# Two Helices on a Greasy Loop: Recognition of an eL8/eL30/eS12/Gadd45 Domain

The target is a ribosomal protein eL8/eL30/eS12/Gadd45 domain-containing protein from Pleistophoridae, and the sequence shown may be only one domain of it. Its binding site poses a mixed chemical problem. Greasy residues (Phe4, Val8, Phe53, Pro65, Met66) lie beside tyrosines, a few charged side chains and loop backbone that can still form hydrogen bonds. A binder must cover the grease without neglecting the polar groups.

Target sequence: MIKFAAPVLPHEATAHIVRIIDHLKASRKVVRGRKACQKAIKNRKKGILILPFNISPSDLITHLPMLCENNGVKYCYVDGEVLKKASNVNTPSCCVFVKKSAAYLEDYNVVKSAITSGCS

The binder is a 66-residue minibinder that meets this site with two helices. Helix 1 lies along target residues from Pro10 and Phe53 to Thr62; helix 2 runs from the Ala6 loop to Met66.

Starting binder: SERRRRRRELHRRVMEAFEEFQRRMIEYWNAMVAGASPEELRRTHERMNEAHARYMEAMQEYMDAN

Backbone model:
């Protein structure tokens, strides 16, 4: 029997995601939007998919959790305001993929640990 | 065609289940931010996981049909 737990991050962990996104924006390495994130997931990139829990229309992201499960990719839900930081003015982000990197490894490991320990 | 009609029905079920899941995520998140009791946090978390499971099952069925 397959069990699918909803990985909603604790409010306290969102600051770590914000710091990671700020780094990725400064280095121009943000992987954002459905197409780019799907490619990262299908290629089984080491990282975490970040999804908003309060998006409308929601059909933009409804297939992504199953895609992650099928490819062994971690994912979590956050307040959509967190993802606005990854957006530019012309293209709001519906999802962001955060690649594992030494540049923000401490923040990354806190987020990853919160995903694996937060479900009950 | 019959296949397209079945596909649209399965997709509609996914969307309904995901919208329910979204409502439960919002409830859990709001409880967390508000500092709700451990009992309230546990209840909203459990309802969220139940809705998530129903959504993932609907999504699996939709993907299996395509």
């Amino acid at each position: 029997m397959i069990k699918f737990a909803a990985p909603v991050l604790p409010h306290e962990a969102t600051a770590h995601i914000v710091r990671i996104i700020d780094h990725l924006k400064a280095s121009r390495k943000v992987v954002r939007g459905r197409k780019a994130c799907q490619k990262a997931i299908k290629n089984r990139k080491k990282g975490i998919l970040i999804l908003p829990f309060n998006i409308s229309p929601s059909d933009l992201i409804t297939h992504l959790p199953m895609l992650c499960e099928n490819n062994g990719v971690k994912y979590c839900y956050v307040d959509g305001e967190v993802l606005k930081k990854a957006s530019n003015v012309n293209t709001p982000s519906c999802c962001v993929f955060v690649k594992k990197s030494a540049a923000y490894l401490e923040d990354y490991n806190v987020v990853k640990s919160a995903i694996t320990s937060g479900c009950s | 065609s019959e296949r397209r009609r079945r596909r649209r029905e399965l997709h509609r079920r996914v969307m309904e289940a995901f919208e329910e899941f979204q409502r439960r995520m919002i409830e859990y998140w709001n409880a967390m931010v508000a500092g709700a009791s451990p009992e309230e946090l546990r209840r909203t978390h459990e309802r969220m996981n139940e809705a998530h499971a129903r959504y993932m099952e609907a999504m699996q069925e939709y993907m299996d049909a395509n």

Structures and shifts in binding alike are computed here, not observed at the bench. Each design is compared with the working design, which changes only where replacements are said to be kept.

## Polar anchors and their greasy neighbours

The first design carries W29K/H52W. This variant is predicted to bind the target worse, so the working design stands. On helix 1, Trp29 packs against the target's His11 and Phe53; Lys29 keeps Phe53 and gains a salt bridge with Asp79. On helix 2, His52 hydrogen-bonds to the Phe4 backbone and to Tyr75, while Trp52 offers only packing, though over more residues. Perhaps lysine's new charge pairing does not repay the lost aromatic ring, but the two replacements are not separated.

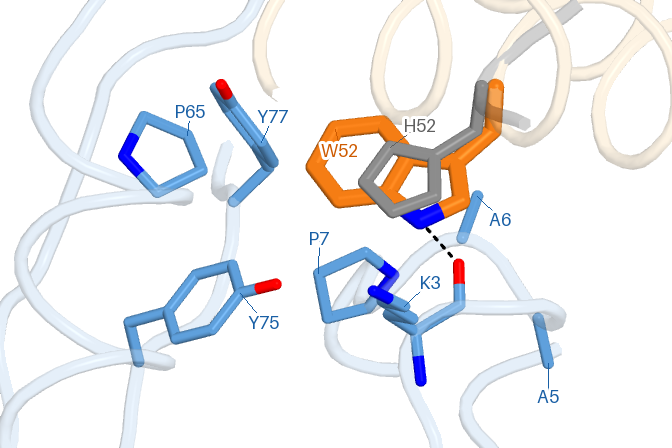
Close-up of H52W, with the old side chain in gray, the new one in orange and target residues including Pro7, Pro65, Tyr75 and Tyr77 in blue. The close-ups each come from a single predicted structure, whose polar contacts are dashed; the text goes by what most predictions agree on, which may be fewer bonds.

If the binder takes on Q22L/M25E/H45F/M56A, its engagement with the target will likely be badly impaired, and none of the four is adopted. Leu22 loses the hydrogen bonds that Gln22 makes to the backbone of target Phe53 and Ile55. Glu25 gives up Val8 and Tyr77, Phe45 adds Gly118 to Cys119, and Ala56 hardly reaches Met66. A negative charge among greasy target residues is a plausible cost, but the whole binder also shifts in the model, which blurs any local reading.

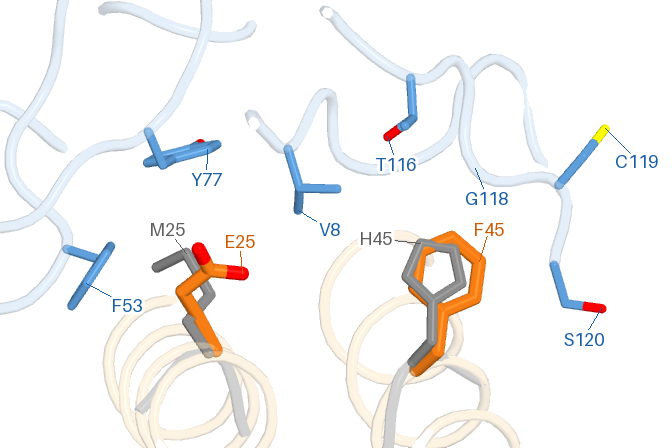
Close-up of M25E and H45F beside target residues Val8, Phe53, Tyr77, Gly118 and Cys119.

Record for F18S/M32I/M48V/H52M. Predicted outcome: large loss of affinity, with the working design unchanged. Ser18 exchanges Phe18's packing on target Ser58, Ile61 and Thr62 for Pro57. Ile32 loses Pro10, Val48 hardly meets Ala6, and Met52 keeps Ala6 and Tyr75 without the hydrogen bonds of His52. Since contacts thin at four positions, a cumulative loss seems likely, with no single culprit.

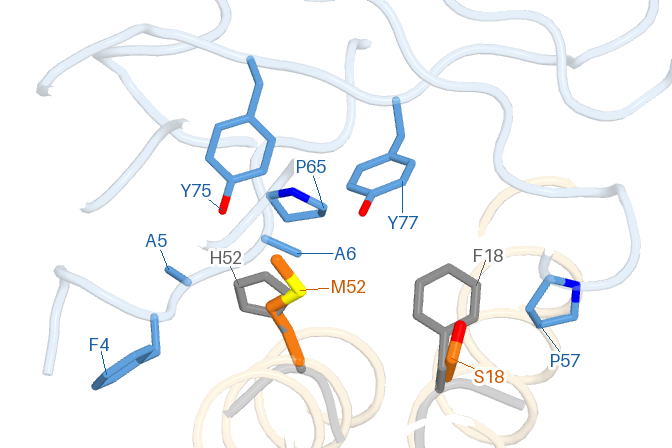
Close-up of F18S and H52M with target residues Phe4, Ala6, Pro57 and Tyr75.

## The methionine face of helix 2

Basically, Q22M/Y28L/W29V/M56F is predicted to push binding downward, so the previous side chains remain. Phe56 holds the target's Phe4, Pro65 and Met66 and adds Glu69, while Leu28 settles on Val8. Against this, Val29 loses His11, and Met22 packs on Phe53 and Tyr77 but cannot replace glutamine's backbone hydrogen bonds. That lost polar pairing is one reasonable explanation, though the four changes arrive together.

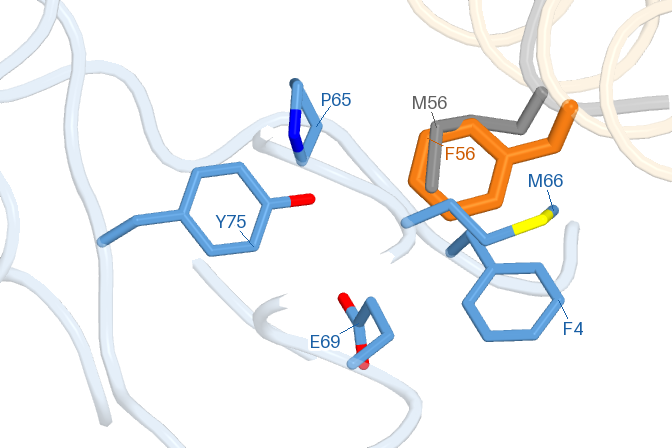
Close-up of M56F with target residues Phe4, Pro65, Met66 and Glu69.

F18H/N49W/M56V/M59F is, by prediction, a heavy loss for binding, and it is set aside. His18 gains a hydrogen bond to target Ser58 but drops Ile61. Trp49 packs on Ala5 in place of Asn49's hydrogen bond to the Ala6 backbone, and Phe59 gives up Thr62. Val56 retains only Met66, losing Phe4 and Pro65; the shorter side chain probably covers less of this greasy patch.

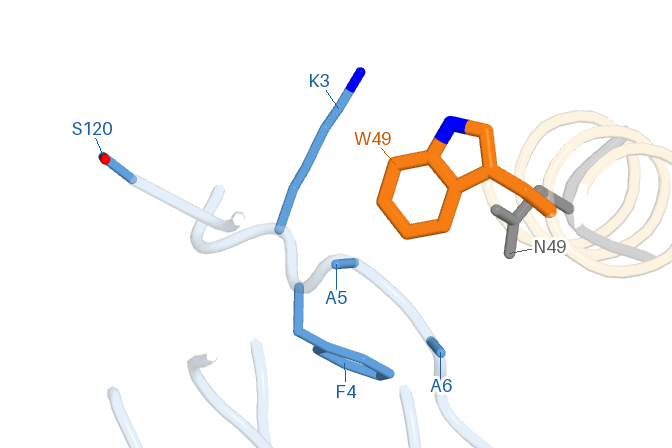
Close-up of N49W with target residues Phe4, Ala5 and Ala6.

The F18W/M25T/I26Y/H52Y variant is predicted to bind the target about as well, and the working design is retained. Thr25 keeps only Phe53 of the target, and Tyr26 now hardly meets it. Trp18 adds Tyr77 and a hydrogen bond to Ser58. Tyr52 packs from Phe4 to Pro7 and keeps a hydrogen bond to Tyr75. These polar aromatic contacts may offset the thinner ones on helix 1.

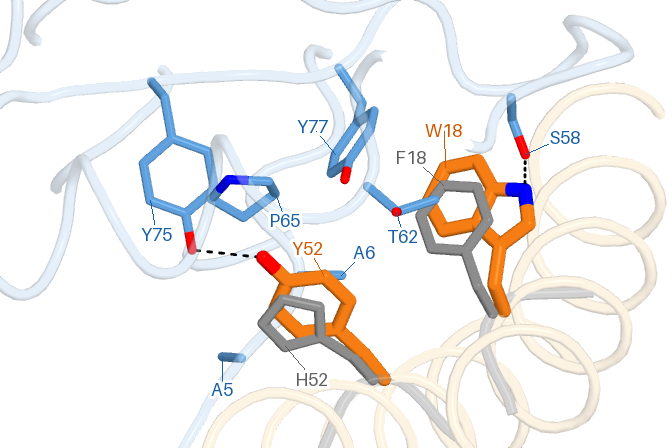
Close-up of F18W and H52Y with target residues Ser58, Thr62, Tyr75 and Tyr77.

If the binder takes on E19R/I26L/M56L/Q60Y, its engagement with the target will likely be severely impaired, so all four are dropped. Leu56 trades the target's Phe4 for Glu69 while keeping Pro65 and Met66. Tyr60 and Leu26 meet their old partners only loosely, and Arg19 lands on Pro57. Phe18, itself unaltered, loses Ser58 and Ile61. These modest changes do not fully account for so large a predicted drop.

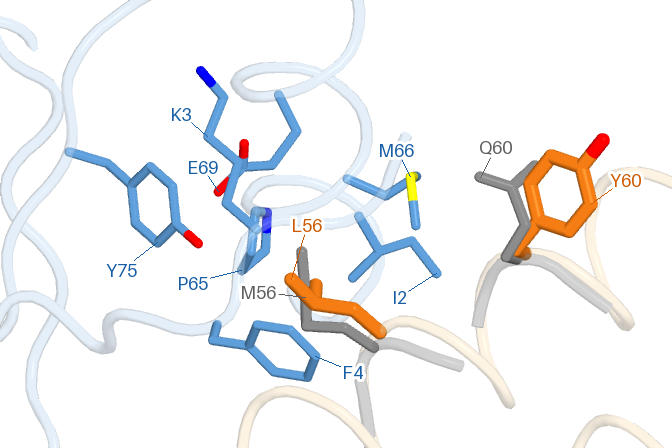
Close-up of M56L and Q60Y with target residues Phe4, Pro65, Met66 and Glu69.

## The loop from Ala6 to Pro10

Record for M32Q/N49M. Predicted outcome: gain of affinity. Both replacements are kept and define a new working design. Gln32 sits loosely by target residues Leu9, Pro10 and His11, where Met32 packed on Pro10. Met49 gives up Asn49's hydrogen bond to the Ala6 backbone and packs on Pro7 instead. Greasy contact with a proline may suit this spot better than the polar link, although the pair is not tested apart.

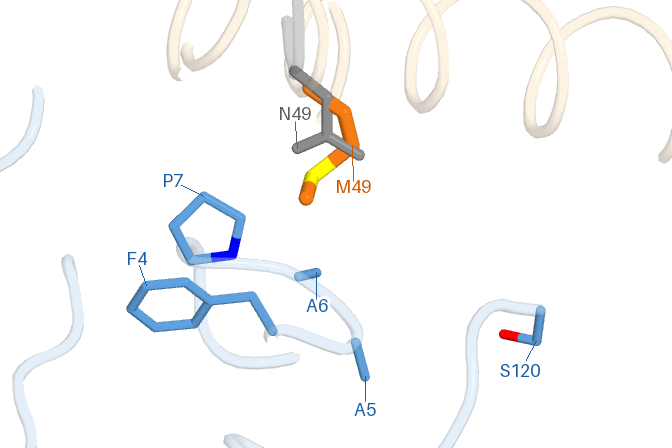
Close-up of N49M with target residues Ala5, Ala6 and Pro7.

Basically, E19R/L41I/M48A/Y55F is predicted to push binding upward, and all four replacements join the working design. Arg19 and Ile41 make no steady target contact. Ala48 keeps Val8 but releases Ala6 and Pro7. Phe55 loses a hydrogen bond to the Thr62 backbone yet still packs on Thr62 and Pro65. Nearby, Tyr28 gains packing on Leu9 and a hydrogen bond to its backbone. The smaller alanine may let neighbouring side chains resettle, but the contacts do not show which replacement matters.

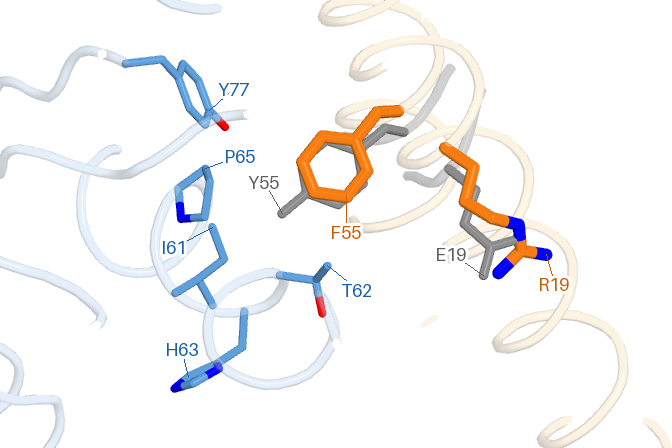
Close-up of E19R and Y55F with target residues Ile61, Thr62, His63 and Pro65.

Y28R/M59I is, by prediction, a severe loss for binding, so the working design keeps Tyr28 and Met59. Ile59 still packs on the target's Thr62 and Met66. Arg28 retains Val8 but loses both the packing on Leu9 and the hydrogen bond to its backbone. A positive charge is probably a poor substitute for an aromatic ring beside this greasy loop. Met15 and Phe18 also drift to Pro57.

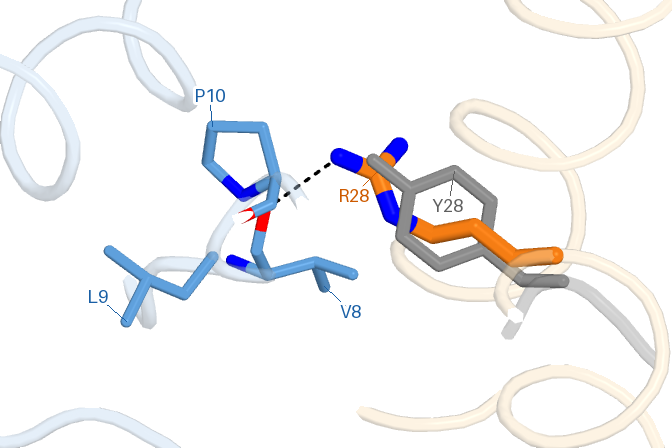
Close-up of Y28R with target residues Val8, Leu9 and Pro10.

## The Thr62 helix and the Phe53 loop

The F18R/F55V/E57F/Q60E variant is predicted to bind the target about as well, and it does not displace the working design. Arg18 leaves Ser58, Ile61, Thr62 and Tyr77 of the target for Pro57 and a hydrogen bond to the Pro52 backbone. Val55 touches nothing steadily, and Gln22 loses its backbone hydrogen bonds. In return, Phe57 packs on Lys3 and Phe4, and Glu60 forms a salt bridge with Lys3. The new charge pairing may balance part of the loss.

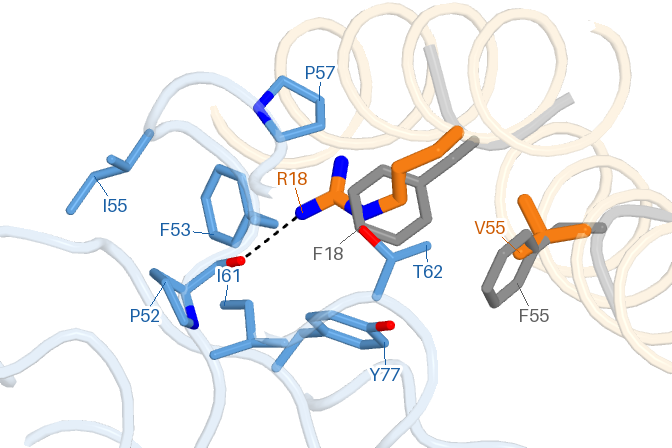
Close-up of F18R and F55V with target residues Pro52, Pro57, Thr62 and Tyr77.

If the binder takes on F21W/Q60M, its engagement with the target will likely be preserved, without reason to alter the working design. Trp21 keeps Tyr77 of the target and adds Val8. Met60 exchanges Met66 for Ile2 and Phe4. Tyr28, however, loses Leu9. The larger ring at position 21 perhaps makes up for that.

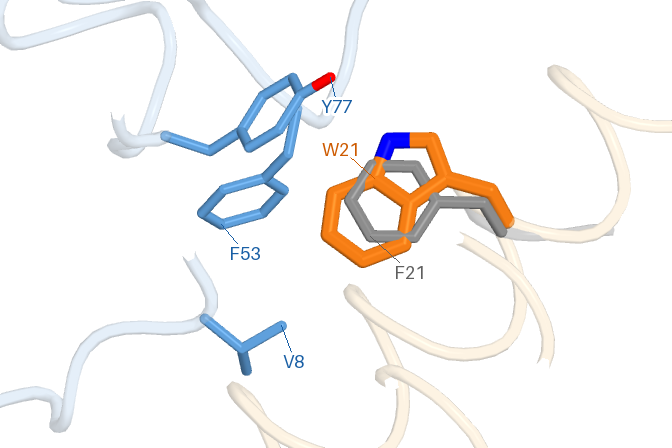
Close-up of F21W with target residues Val8, Phe53 and Tyr77.

Record for M25W/M56V. Predicted outcome: loss of affinity, and both methionines stay. Trp25 packs on the same target residues as Met25, Val8 and Phe53. Val56 fares differently, with only loose contact to Met66 and Tyr75 where Met56 covers Phe4, Pro65 and Met66. Valine's shorter side chain is the likelier weakness, though Gln22, Tyr28 and Trp29 lose contacts too.

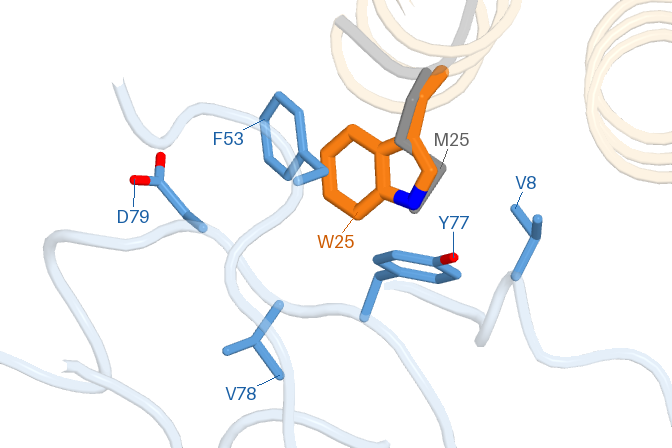
Close-up of M25W with target residues Val8, Phe53 and Tyr77.

## Both helices against Val8, Leu9 and Tyr75

Basically, M15V/Y28F/V33T/A48F is predicted to push binding sharply downward, and none of it is carried on. Phe48 adds Ala6 to Val8 of the target, and Thr33 still packs on His11. Val15 only grazes Asp59, where Met15 packs on Ser58, Asp59 and Thr62. Phe28 retains Val8 but loses Leu9 altogether. Phenylalanine lacks tyrosine's hydroxyl, so the missing hydrogen bond to the Leu9 backbone may contribute.

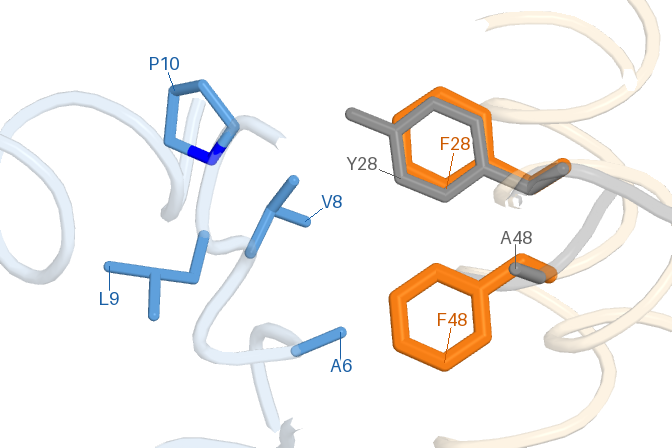
Close-up of Y28F and A48F with target residues Ala6, Val8 and Leu9.

F18H/Y28W/V33L/M56K is, by prediction, a loss for binding, leaving the working design in place. His18 hydrogen-bonds to the target's Ser58 but loses Ile61 and Tyr77. Trp28 keeps only Val8, and Leu33 still packs on His11. Lys56 gains a salt bridge with Glu69 while giving up Phe4 and Pro65. That charge pairing probably does not repay the greasy contacts it replaces.

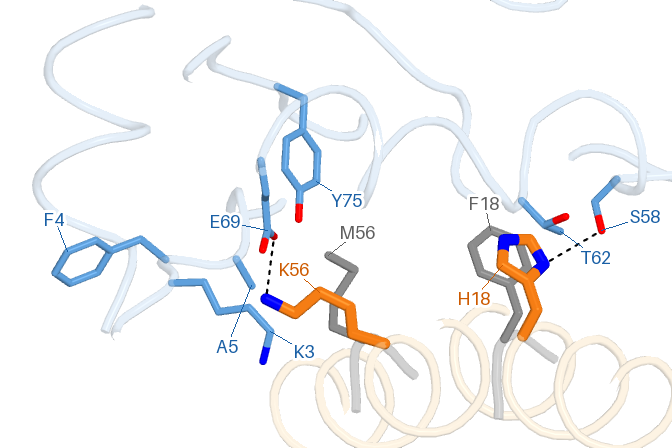
Close-up of F18H and M56K with target residues Ser58, Thr62 and Glu69.

The Y28W/H52M/M56F/Q60N variant is predicted to bind the target much worse, and the working design persists. Trp28 packs on Val8, Leu9 and Pro10 of the target, and Phe56 adds Glu69 and Tyr75. But Met52 loses Tyr75 and the hydrogen bond to Tyr77, Asn60 only skims Met66, and Met15 leaves Ser58, Asp59 and Thr62 for Pro57. The added aromatic packing probably does not compensate for these losses, though their separate weights are unknown.

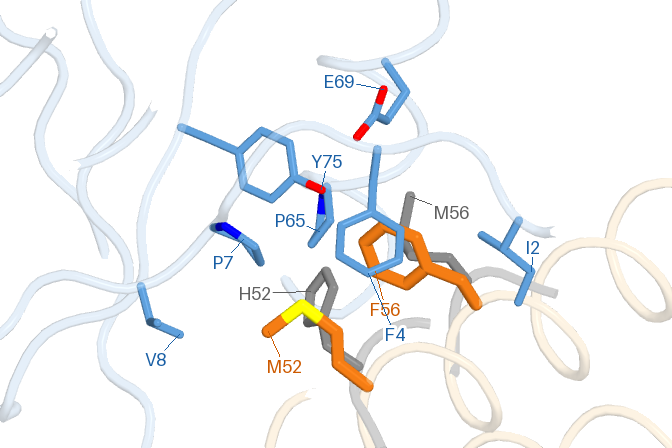
Close-up of H52M and M56F with target residues Phe4, Pro7, Glu69 and Tyr75.

If the binder takes on H52F/F55Y, its engagement with the target will likely be preserved, and the existing pair is kept. Phe52 still packs on Pro7, Tyr75 and Tyr77 of the target and adds Pro65, but loses the hydrogen bond to Tyr77. Tyr55 keeps Thr62 and Pro65 and adds a hydrogen bond to the Thr62 backbone. The polar and greasy gains and losses may roughly cancel.

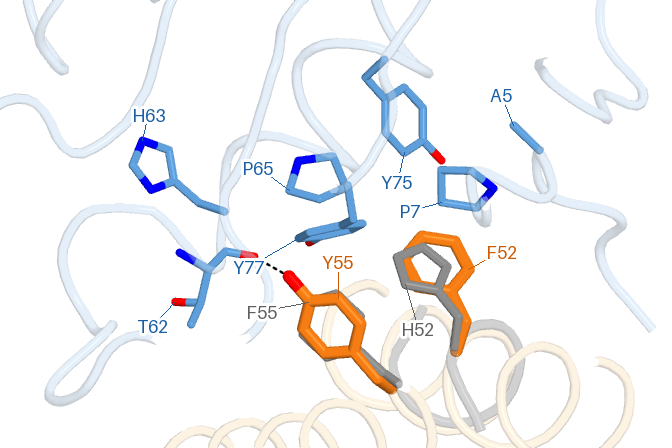
Close-up of H52F and F55Y with target residues Thr62, Pro65, Tyr75 and Tyr77.

## The His11 edge

Record for Q32Y/E57V. Predicted outcome: no change in affinity, so Gln32 and Glu57 remain. Tyr32 packs on His11 and Glu12 of the target but gives up Pro10 and the hydrogen bond to the His11 backbone. Tyr28 now makes a hydrogen bond to that same backbone, having left Val8 and Leu9. This substitution of one polar contact for another may explain the level result. Val57 is as loosely placed near Phe4 as Glu57 was.

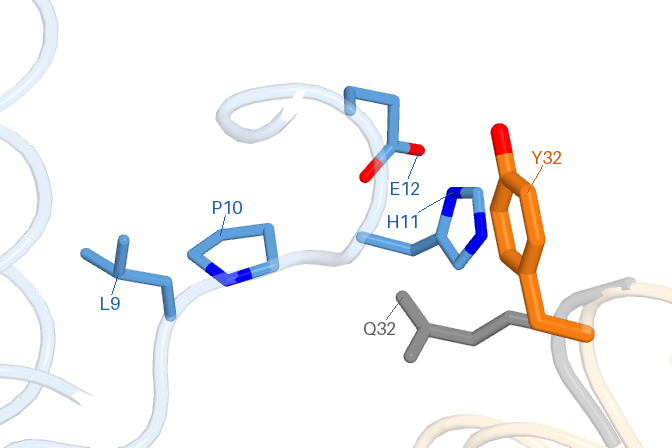
Close-up of Q32Y with target residues Pro10, His11 and Glu12.

Basically, F18W/W29Y is predicted to push binding nowhere, and neither replacement is taken up. Trp18 keeps the target's Thr62 and Tyr77 but loses Ser58 and Ile61. Tyr29 holds His11 and Phe53, drops Asp79 and gains a hydrogen bond to the Leu9 backbone, while Tyr28 loses its own contacts with Leu9. Exchanging one aromatic side chain for another probably preserves much of the local chemistry.

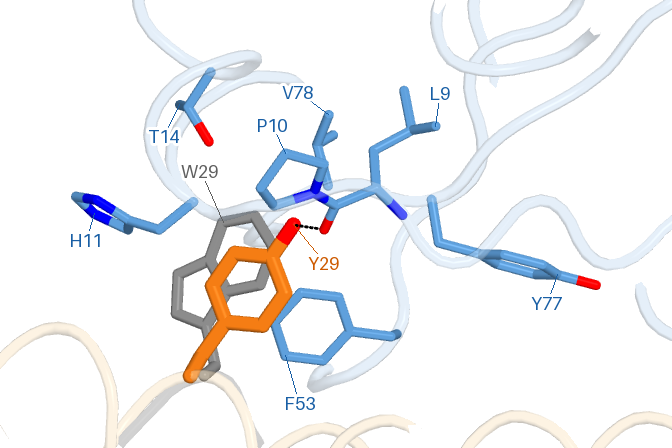
Close-up of W29Y with target residues Leu9, His11 and Phe53.

## The assembled interface

The overall best is the working design that unites M32Q/N49M with E19R/L41I/M48A/Y55F. Its predicted binding is far better than that of the starting binder, and its modelled interface is confident.

Final binder: SERRRRRRELHRRVMEAFREFQRRMIEYWNAQVAGASPEEIRRTHERAMEAHARFMEAMQEYMDAN

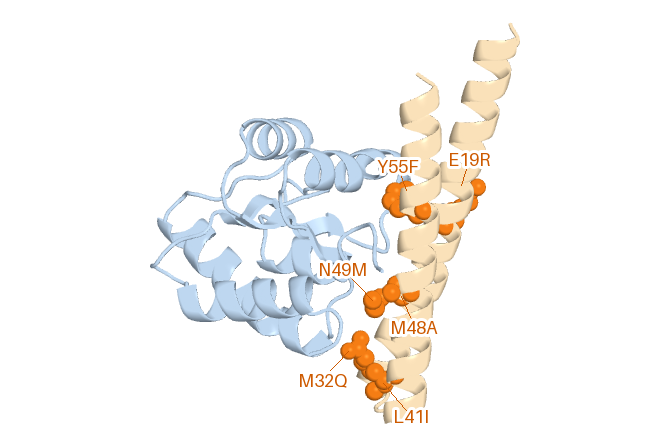
The whole final complex, with the target in pale blue, the binder in pale orange and the side chains that differ from the start as orange spheres.

## What this target wants from a binder

The predictions favor a long, flexible, uncharged side chain at position 56, facing target residues Phe4, Pro65 and Met66. Every design that replaces Met56, whether with alanine, valine, leucine, phenylalanine or lysine, is predicted to be worse, though always alongside other changes. Tyr28 shows the same pattern beside Val8 and Leu9. Its ring and hydroxyl both seem useful, yet its Leu9 contacts also lapse in designs predicted to hold level.

Gln22 is worth keeping for its hydrogen bonds to the Phe53 and Ile55 backbone, since both greasy replacements fall in weaker designs. Position 29 favors an aromatic side chain: tyrosine holds level, whereas lysine and valine appear in losing combinations. Position 52 accepts tyrosine or phenylalanine, while both designs with methionine are predicted to be much worse. At position 48, alanine belongs to a gain, and valine and phenylalanine to large losses. Methionine suits position 49 better than tryptophan does, again with partners changed.

Other positions are more forgiving. Position 18 tolerates tryptophan and, in one combination, arginine; position 55 accepts phenylalanine or tyrosine. What the predictions advise against is shortening Met56, placing a negative charge at position 25, or counting on a new salt bridge to repay lost greasy contact.